Engineer: How does a nanobody grip a site where hydrophobic strand residues sit among glutamines and aspartates? It must cover the greasy groups while leaving the polar ones with partners or water. The target is a DUF2442 domain-containing protein from Bacillota.

Target sequence: MNRRYLTSVTPLPDHVLQVDFVSGSQLLLDMKPYLDKIRFRPLADTRIWNSAVTNGIFVRFGDVELSHDEILSMAEQEH

Starting nanobody: DVQLQASGGGSVQAGGSLRLSCVASQNISKLIAMGWYRQVPGSQRERVALIGKSSIIIAGSVEGRFTISRDNAKNSIYLQMNNLKPEDSAVYYCRAFLSGSYWGQGTQVTVSS

A model of the two together, with the target as the first chain:
Amino acid sequence: MNRRYLTSVTPLPDHVLQVDFVSGSQLLLDMKPYLDKIRFRPLADTRIWNSAVTNGIFVRFGDVELSHDEILSMAEQEH
Amino acid sequence: DVQLQASGGGSVQAGGSLRLSCVASQNISKLIAMGWYRQVPGSQRERVALIGKSSIIIAGSVEGRFTISRDNAKNSIYLQMNNLKPEDSAVYYCRAFLSGSYWGQGTQVTVSS
């Protein structure tokens, strides 16, 4: 059984993702820098971007997955 | 902290229009996004429309009927609601995103058939 890290995610305009953690912490993650990466390029489609969901473990945008470790790594790069 | 004051709710007949306003306590040009959610009793708040610095998200159920706009000089956003339907009846909440998110007080919209 995988540990749950996330309670919810919210895709915002301009490719900003709000991530809510089980701890109660919130993060606003700017994903624009990653849209030119092959793995994340599909997120440029607003329909795929707006389909963001979480099962508590990772975030899924259609066929694109964003792991907990990737979220933390992206957040560190912004600072 | 961002304080938000929503207004403009009321009762209208189906097919009517309303315009909601939300005034922020600080410069909205610094915010990541602002927008509107709505809630029917017993349900979770659902996203209606969000406006960011350069783009907009709008729910499919209201696309073509609702328009979100922003006036930086007045630190306000607006939701123009046209061709209202009974299923649009809800409490509408303004929400702002900065380092976290902030909610305003709700304003009731009631659409009678």

Analyst: All structures and binding outcomes here come from computation, and none from measurement. Numbering is sequential along each chain, with no antibody scheme, and every change is in the binder.

Engineer: With the starting design as the baseline, what does L50E/G100N do?

Analyst: It underperforms badly in silico. In the baseline, L50 in CDR2 rests against target P13, while G100 in CDR3 grazes target Q26. The variant has no reliable pose. A charge beside a nonpolar proline ring may be costly, but either change could be responsible.

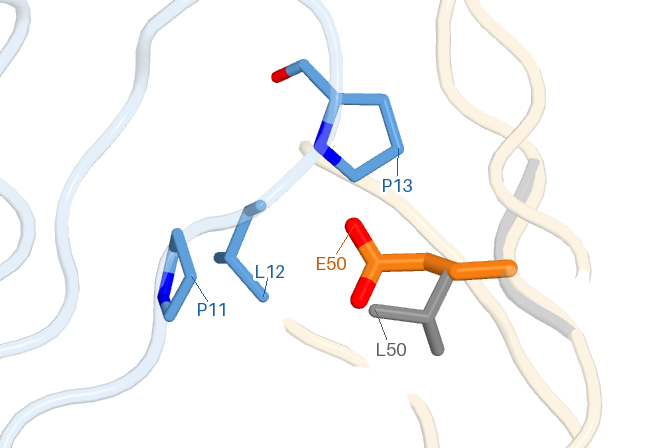
L50E laid onto the baseline pose near target P11, L12 and P13, with the old side chain gray, the new one orange and target residues blue. The close-ups each come from a single predicted structure, whose polar contacts are dashed; the text counts only contacts that most of the models share.

Engineer: What about S54T/I57M, both in CDR2?

Analyst: The result is about level, so the baseline stays. Threonine retains a hydroxyl and the backbone and side-chain hydrogen bonds to target D14. M57 still covers target L12 and P13, exchanging N50 for P11, so the chemistry is largely conserved.

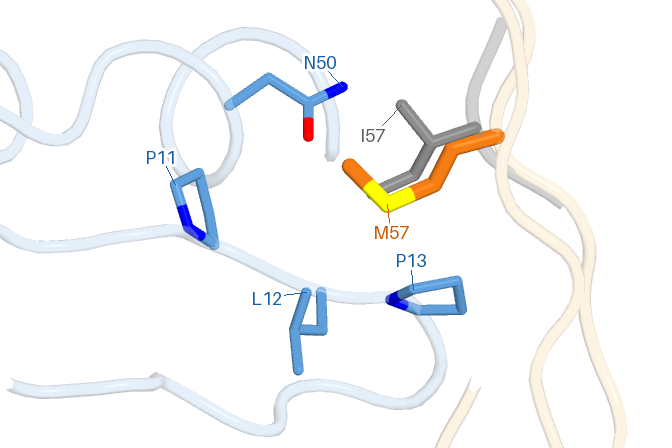
I57M beside target P11, L12, P13 and N50.

Engineer: And S54G/G100V?

Analyst: This design is far inferior by the score, and its placement is uncertain. Glycine removes the hydroxyl that bonds to target D14, while valine adds branched bulk near target Q26. Either could plausibly disrupt the fit.

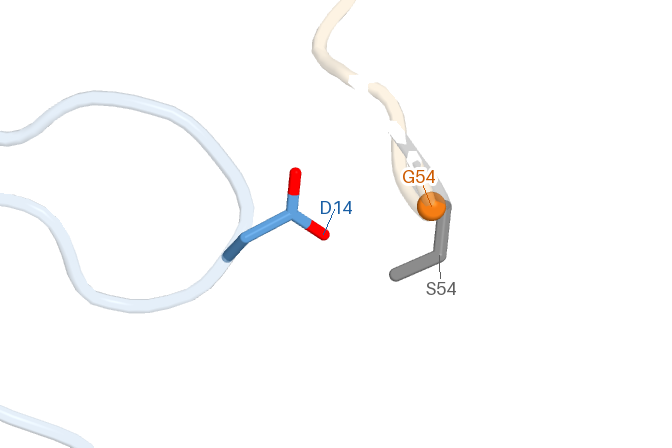
S54G beside target D14.

Engineer: How does K30R/L98K fare?

Analyst: It roughly ties with the baseline and is not kept. Position 30 in CDR1 has no persistent partner with either side chain, and position 98 in CDR3 only brushes target L28 before and after. Neither appears to carry much in this pose.

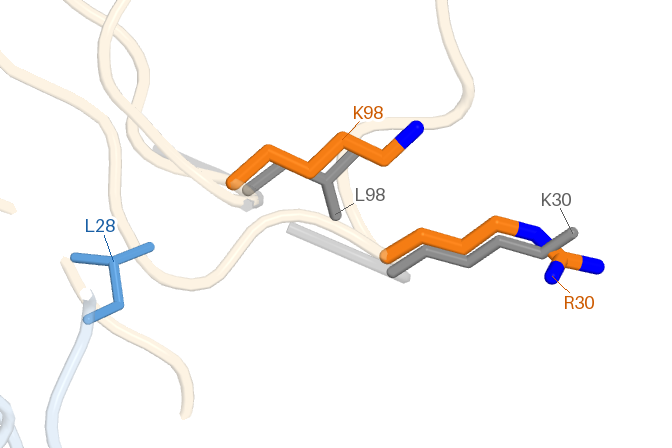
L98K and K30R, with target L28.

Engineer: What happens with K30R/G52L?

Analyst: It outperforms the baseline by a wide margin in silico and replaces it. G52 in CDR2 hardly reaches target P13 and D14, whereas leucine packs against them. R30 still lacks a steady partner, so filling space at 52 is the likelier cause, though it is not isolated.

The pose also shifts. Framework R47 moves its hydrogen bond from the target's P11 backbone to Q18, binder R95 gains one to target Q26, and binder S55 settles against target P13. Binder L50 leaves that proline, and binder K53 loses its backbone bond to target D14.

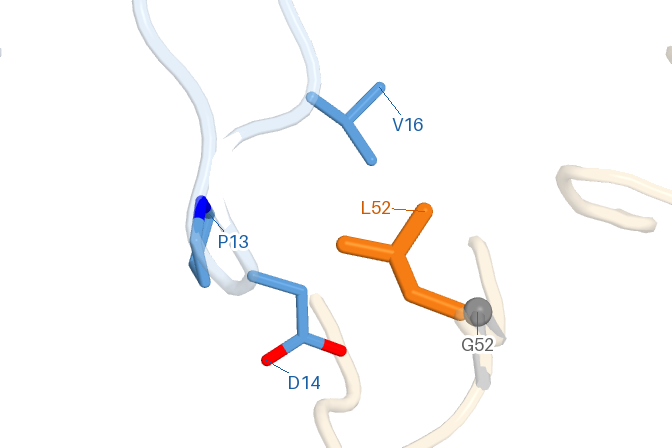
G52L near target P13, D14 and V16, with the old binder laid onto the new pose.

Engineer: From there, what does L98K/S101G do in CDR3?

Analyst: The modelled interface improves, making this the baseline. L98 only skims target L28 and E78, but K98 lies against target H79. Position 101 remains at the fringe of target Q26. Between them, binder S99 gains packing against target A75 and a backbone-to-backbone hydrogen bond with target L28. Lysine's reach or glycine's flexibility may help seat the loop; their effects cannot be separated.

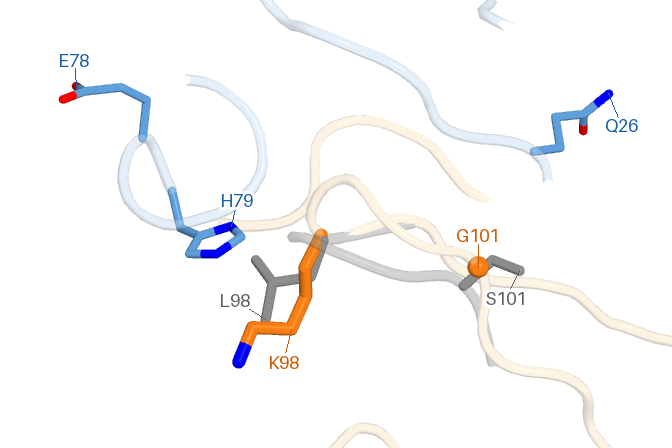
L98K and S101G with target Q26, E78 and H79.

Engineer: How about R95K/S99T?

Analyst: It is far inferior by the score. In CDR3, the shorter lysine loses arginine's hydrogen bond to target Q26. T99 keeps its backbone pairing with target L28 and its packing against A75, but loses serine's hydrogen bond to the A75 backbone. Binder L52 also comes off target D14. Even similar side chains seem unable to reproduce this geometry.

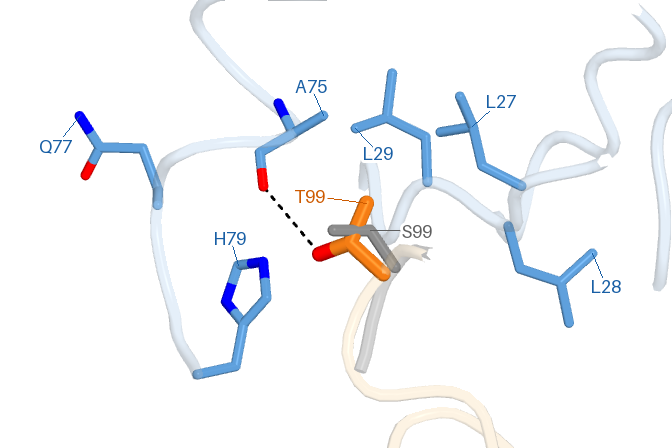
S99T among target L27, L28, L29, A75, Q77 and H79.

Engineer: What comes of L50A/F97I?

Analyst: The design underperforms severely in silico, with no dependable pose. Baseline F97 in CDR3 lies across target Q26 and L28, while L50 lightly touches target L12 and L28. Both replacements shrink the nonpolar surface, which may leave this patch poorly covered.

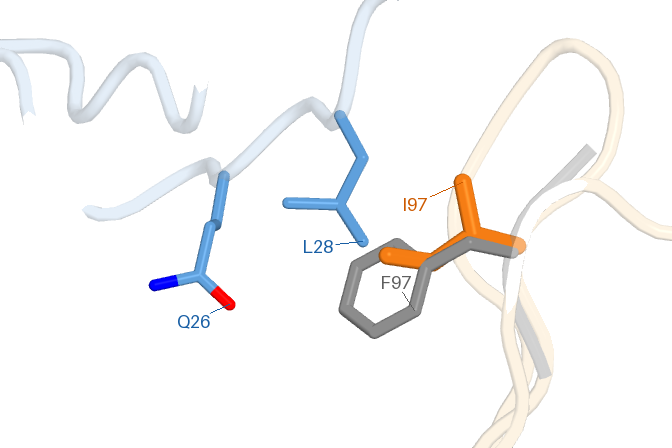
F97I laid onto the baseline pose beside target Q26 and L28.

Engineer: And K98P/G101E?

Analyst: The modelled interface deteriorates, despite several added contacts. P98 meets target E78 and H79, E101 packs and hydrogen bonds with target S25, binder Y37 bonds to target Q26, and binder L50 reaches target L28. However, that leucine loses its packing with binder I32 and its backbone pairing with binder S99, and binder R95 switches to the backbone of target Q26. Proline's rigidity or the new charge may pull the loop out of register.

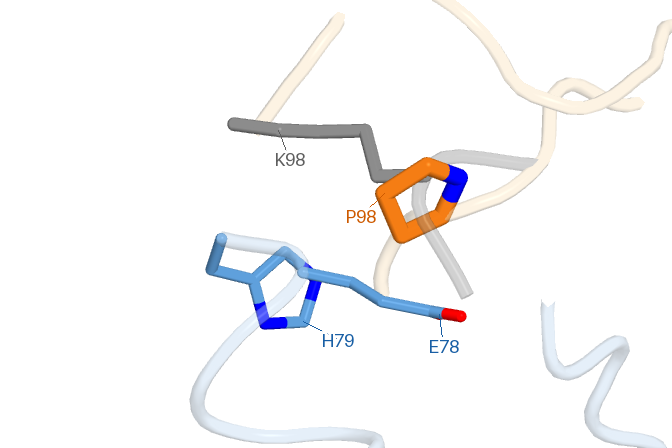
K98P beside target E78 and H79.

Engineer: What does R95Y/S99T give?

Analyst: A far inferior design by the score, without a trustworthy pose. Tyrosine may be unable to replace arginine's bond to target Q26, and threonine may again forfeit the bond to the backbone of target A75.

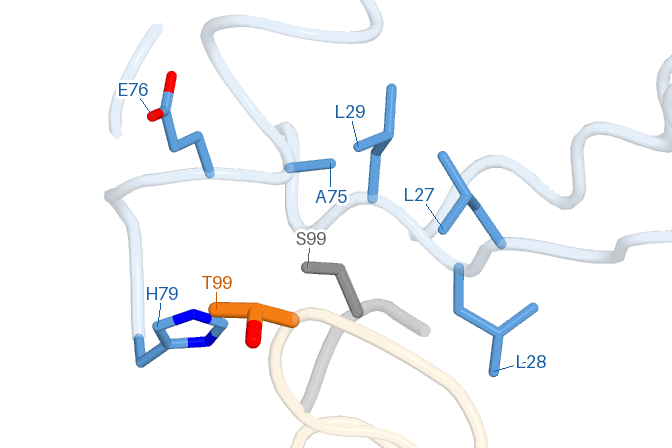
S99T laid onto the baseline pose near target L27, L28, L29, A75, E76 and H79.

Engineer: How does L52P/S54T compare?

Analyst: The modelled interface deteriorates sharply. P52 touches target V16 in place of P13 and D14, and T54 holds target D14 only through its own backbone. Since S54T is tolerated alongside I57M in the starting design, proline reshaping CDR2 is a reasonable suspicion, though the baseline differs.

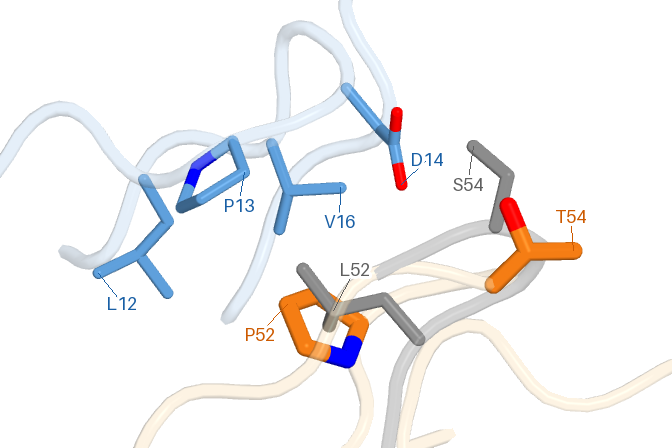
L52P and S54T with target L12, P13, D14 and V16.

Engineer: What about L52F/S99G?

Analyst: In silico, it underperforms heavily. F52 spreads over target L12, P13 and V16 but gives up D14. G99 preserves the backbone pairing with target L28, yet loses serine's packing and hydrogen bond at target A75. Broader hydrophobic coverage apparently cannot make up for these losses.

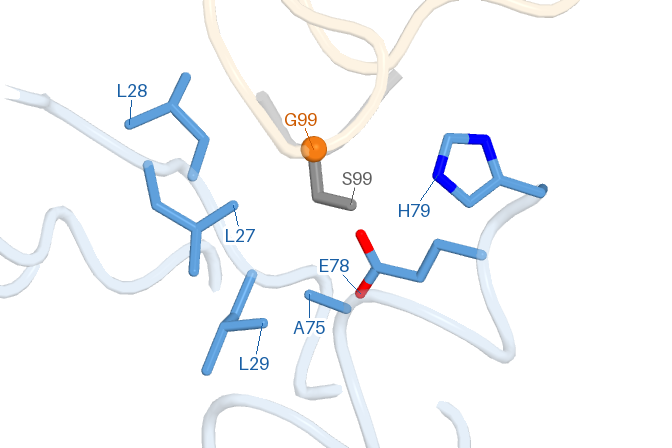
S99G among target L27, L28, L29, A75, E78 and H79.

Engineer: And S55K/S99V?

Analyst: By the score, it is far inferior. K55 in CDR2 packs against target P13 and D14 and keeps its backbone bond, but serine's side-chain bond to D14 disappears, despite lysine's complementary charge. V99 retains the packing and backbone pairing but has no hydroxyl for target A75. Binder L52 also loses target D14. The missing hydroxyls offer a plausible explanation.

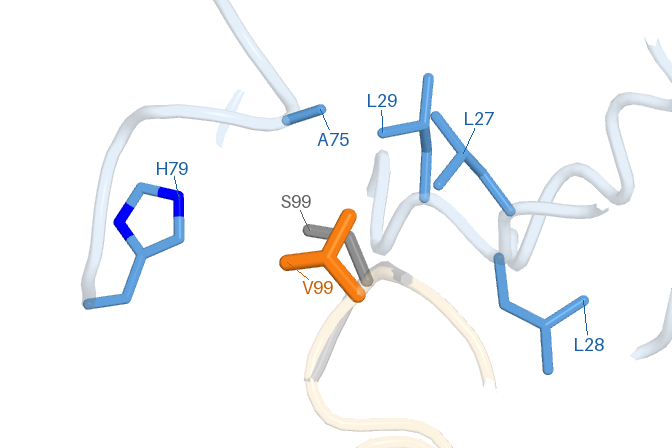
S99V among target L27, L28, L29, A75 and H79.

Engineer: Where does S54T/I57Y land?

Analyst: It greatly underperforms the baseline in silico. T54 maintains the hydrogen bonds to target D14, but Y57 has no stable contact where isoleucine covers target L12 and P13. Binder L52 also slides from target P13 and D14 to V16. This suggests the larger ring fits poorly, without clearing threonine.

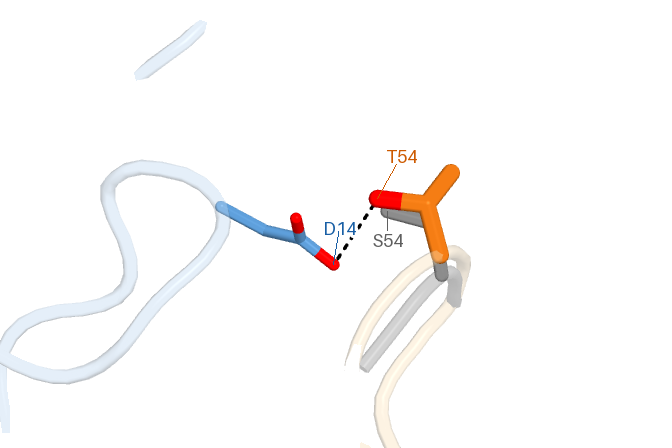
S54T beside target D14.

Engineer: What is the effect of A33I/K98T?

Analyst: The design is markedly inferior by the score, and no convincing pose emerges. A33 in CDR1 sits at the edge of target L28, where isoleucine might crowd the interface. Threonine at 98 may fall short of target H79, which lysine reaches.

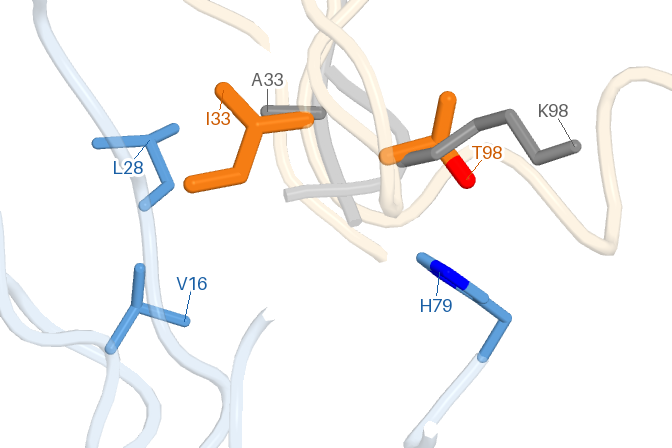
A33I and K98T laid onto the baseline pose with target V16, L28 and H79.

Engineer: How does K98L/S99T do?

Analyst: It underperforms in silico. L98 loses target H79. T99 adds packing against target L27 and keeps its other contacts, except the hydrogen bond to the A75 backbone. The drop is smaller than when S99T accompanies R95K or R95Y, which hints that binder R95 matters in its own right.

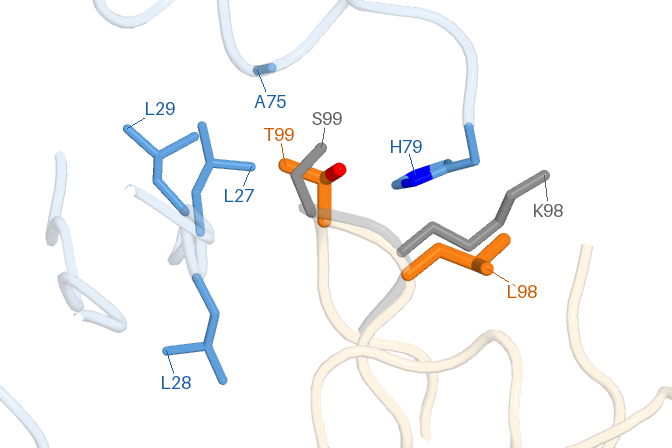
S99T and K98L with target L27, L28, L29, A75 and H79.

Engineer: What about R30N/L52K?

Analyst: It is far inferior by the score and cannot be placed reliably. R30 only grazes target H79, whereas L52 fits against target P13 and D14. Burying lysine's charge there could cost more than the nearby aspartate repays, although R30N may contribute.

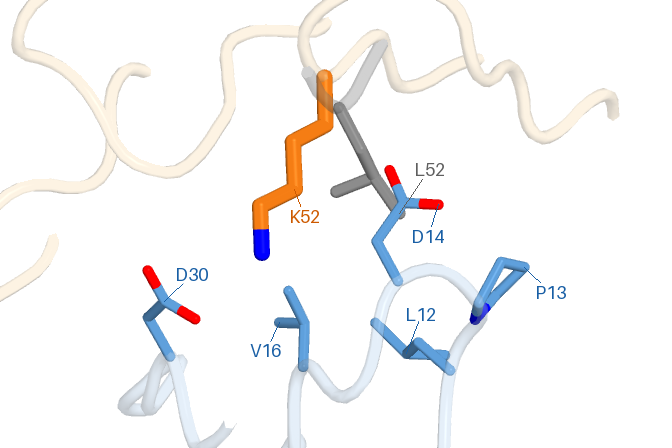
L52K laid onto the baseline pose near target L12, P13, D14, V16 and D30.

Engineer: And F97W/K98G?

Analyst: The modelled interface deteriorates greatly. W97 keeps target L28 but loses Q26, and G98 lets go of target H79. Binder S99 loses its backbone pairing with target L28 and its packing against A75. New contacts from binder Y37 to target Q26 and binder L50 to target L28 do not compensate. A larger ring or a looser backbone may unseat CDR3.

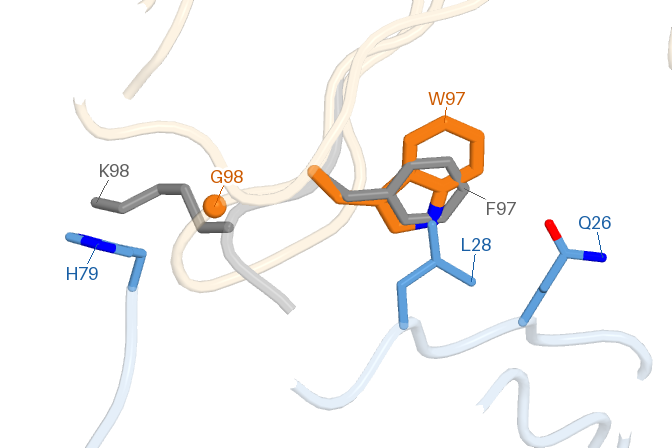
F97W and K98G with target Q26, L28 and H79.

Engineer: Which design is best overall?

Analyst: The one carrying K30R/G52L/L98K/S101G. It far outperforms the start in silico, and its interface is predicted with confidence.

Final sequence: DVQLQASGGGSVQAGGSLRLSCVASQNISRLIAMGWYRQVPGSQRERVALILKSSIIIAGSVEGRFTISRDNAKNSIYLQMNNLKPEDSAVYYCRAFKSGGYWGQGTQVTVSS

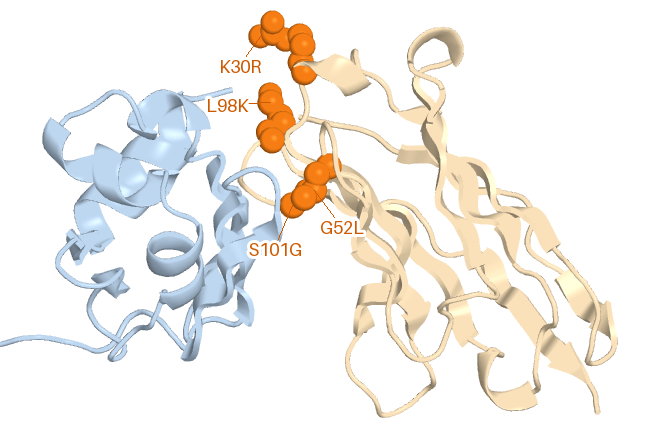
The final complex, with the target pale blue, the binder pale orange and side chains that differ from the start as orange spheres.

Engineer: So what does this target want from a binder?

Analyst: The predictions favor close nonpolar packing combined with small, precisely placed hydrogen-bonding groups. In CDR2, that means leucine at 52 against target P13 and D14, an aliphatic side chain at 57 over target L12 and P13, and serines at 54 and 55 bonding to target D14. Along the strands, binder I32 covers target V16 and L28 through D30, binder F97 covers target Q26 and L28, and arginines at 47 and 95 bond to target Q18 and Q26, respectively. Further along CDR3, the predictions favor lysine at 98 against target H79, accompanied by glycine at 101, and serine at 99 to engage the backbones of target L28 and A75.

They disfavor designs with proline, lysine or phenylalanine at 52, tyrosine at 57, or the replacements tried at 55, 95, 97 and 99, though each warning rests on paired changes. Extra contacts appear to be a poor trade when they cost the grip on target D14 or the backbone bonds that hold CDR3.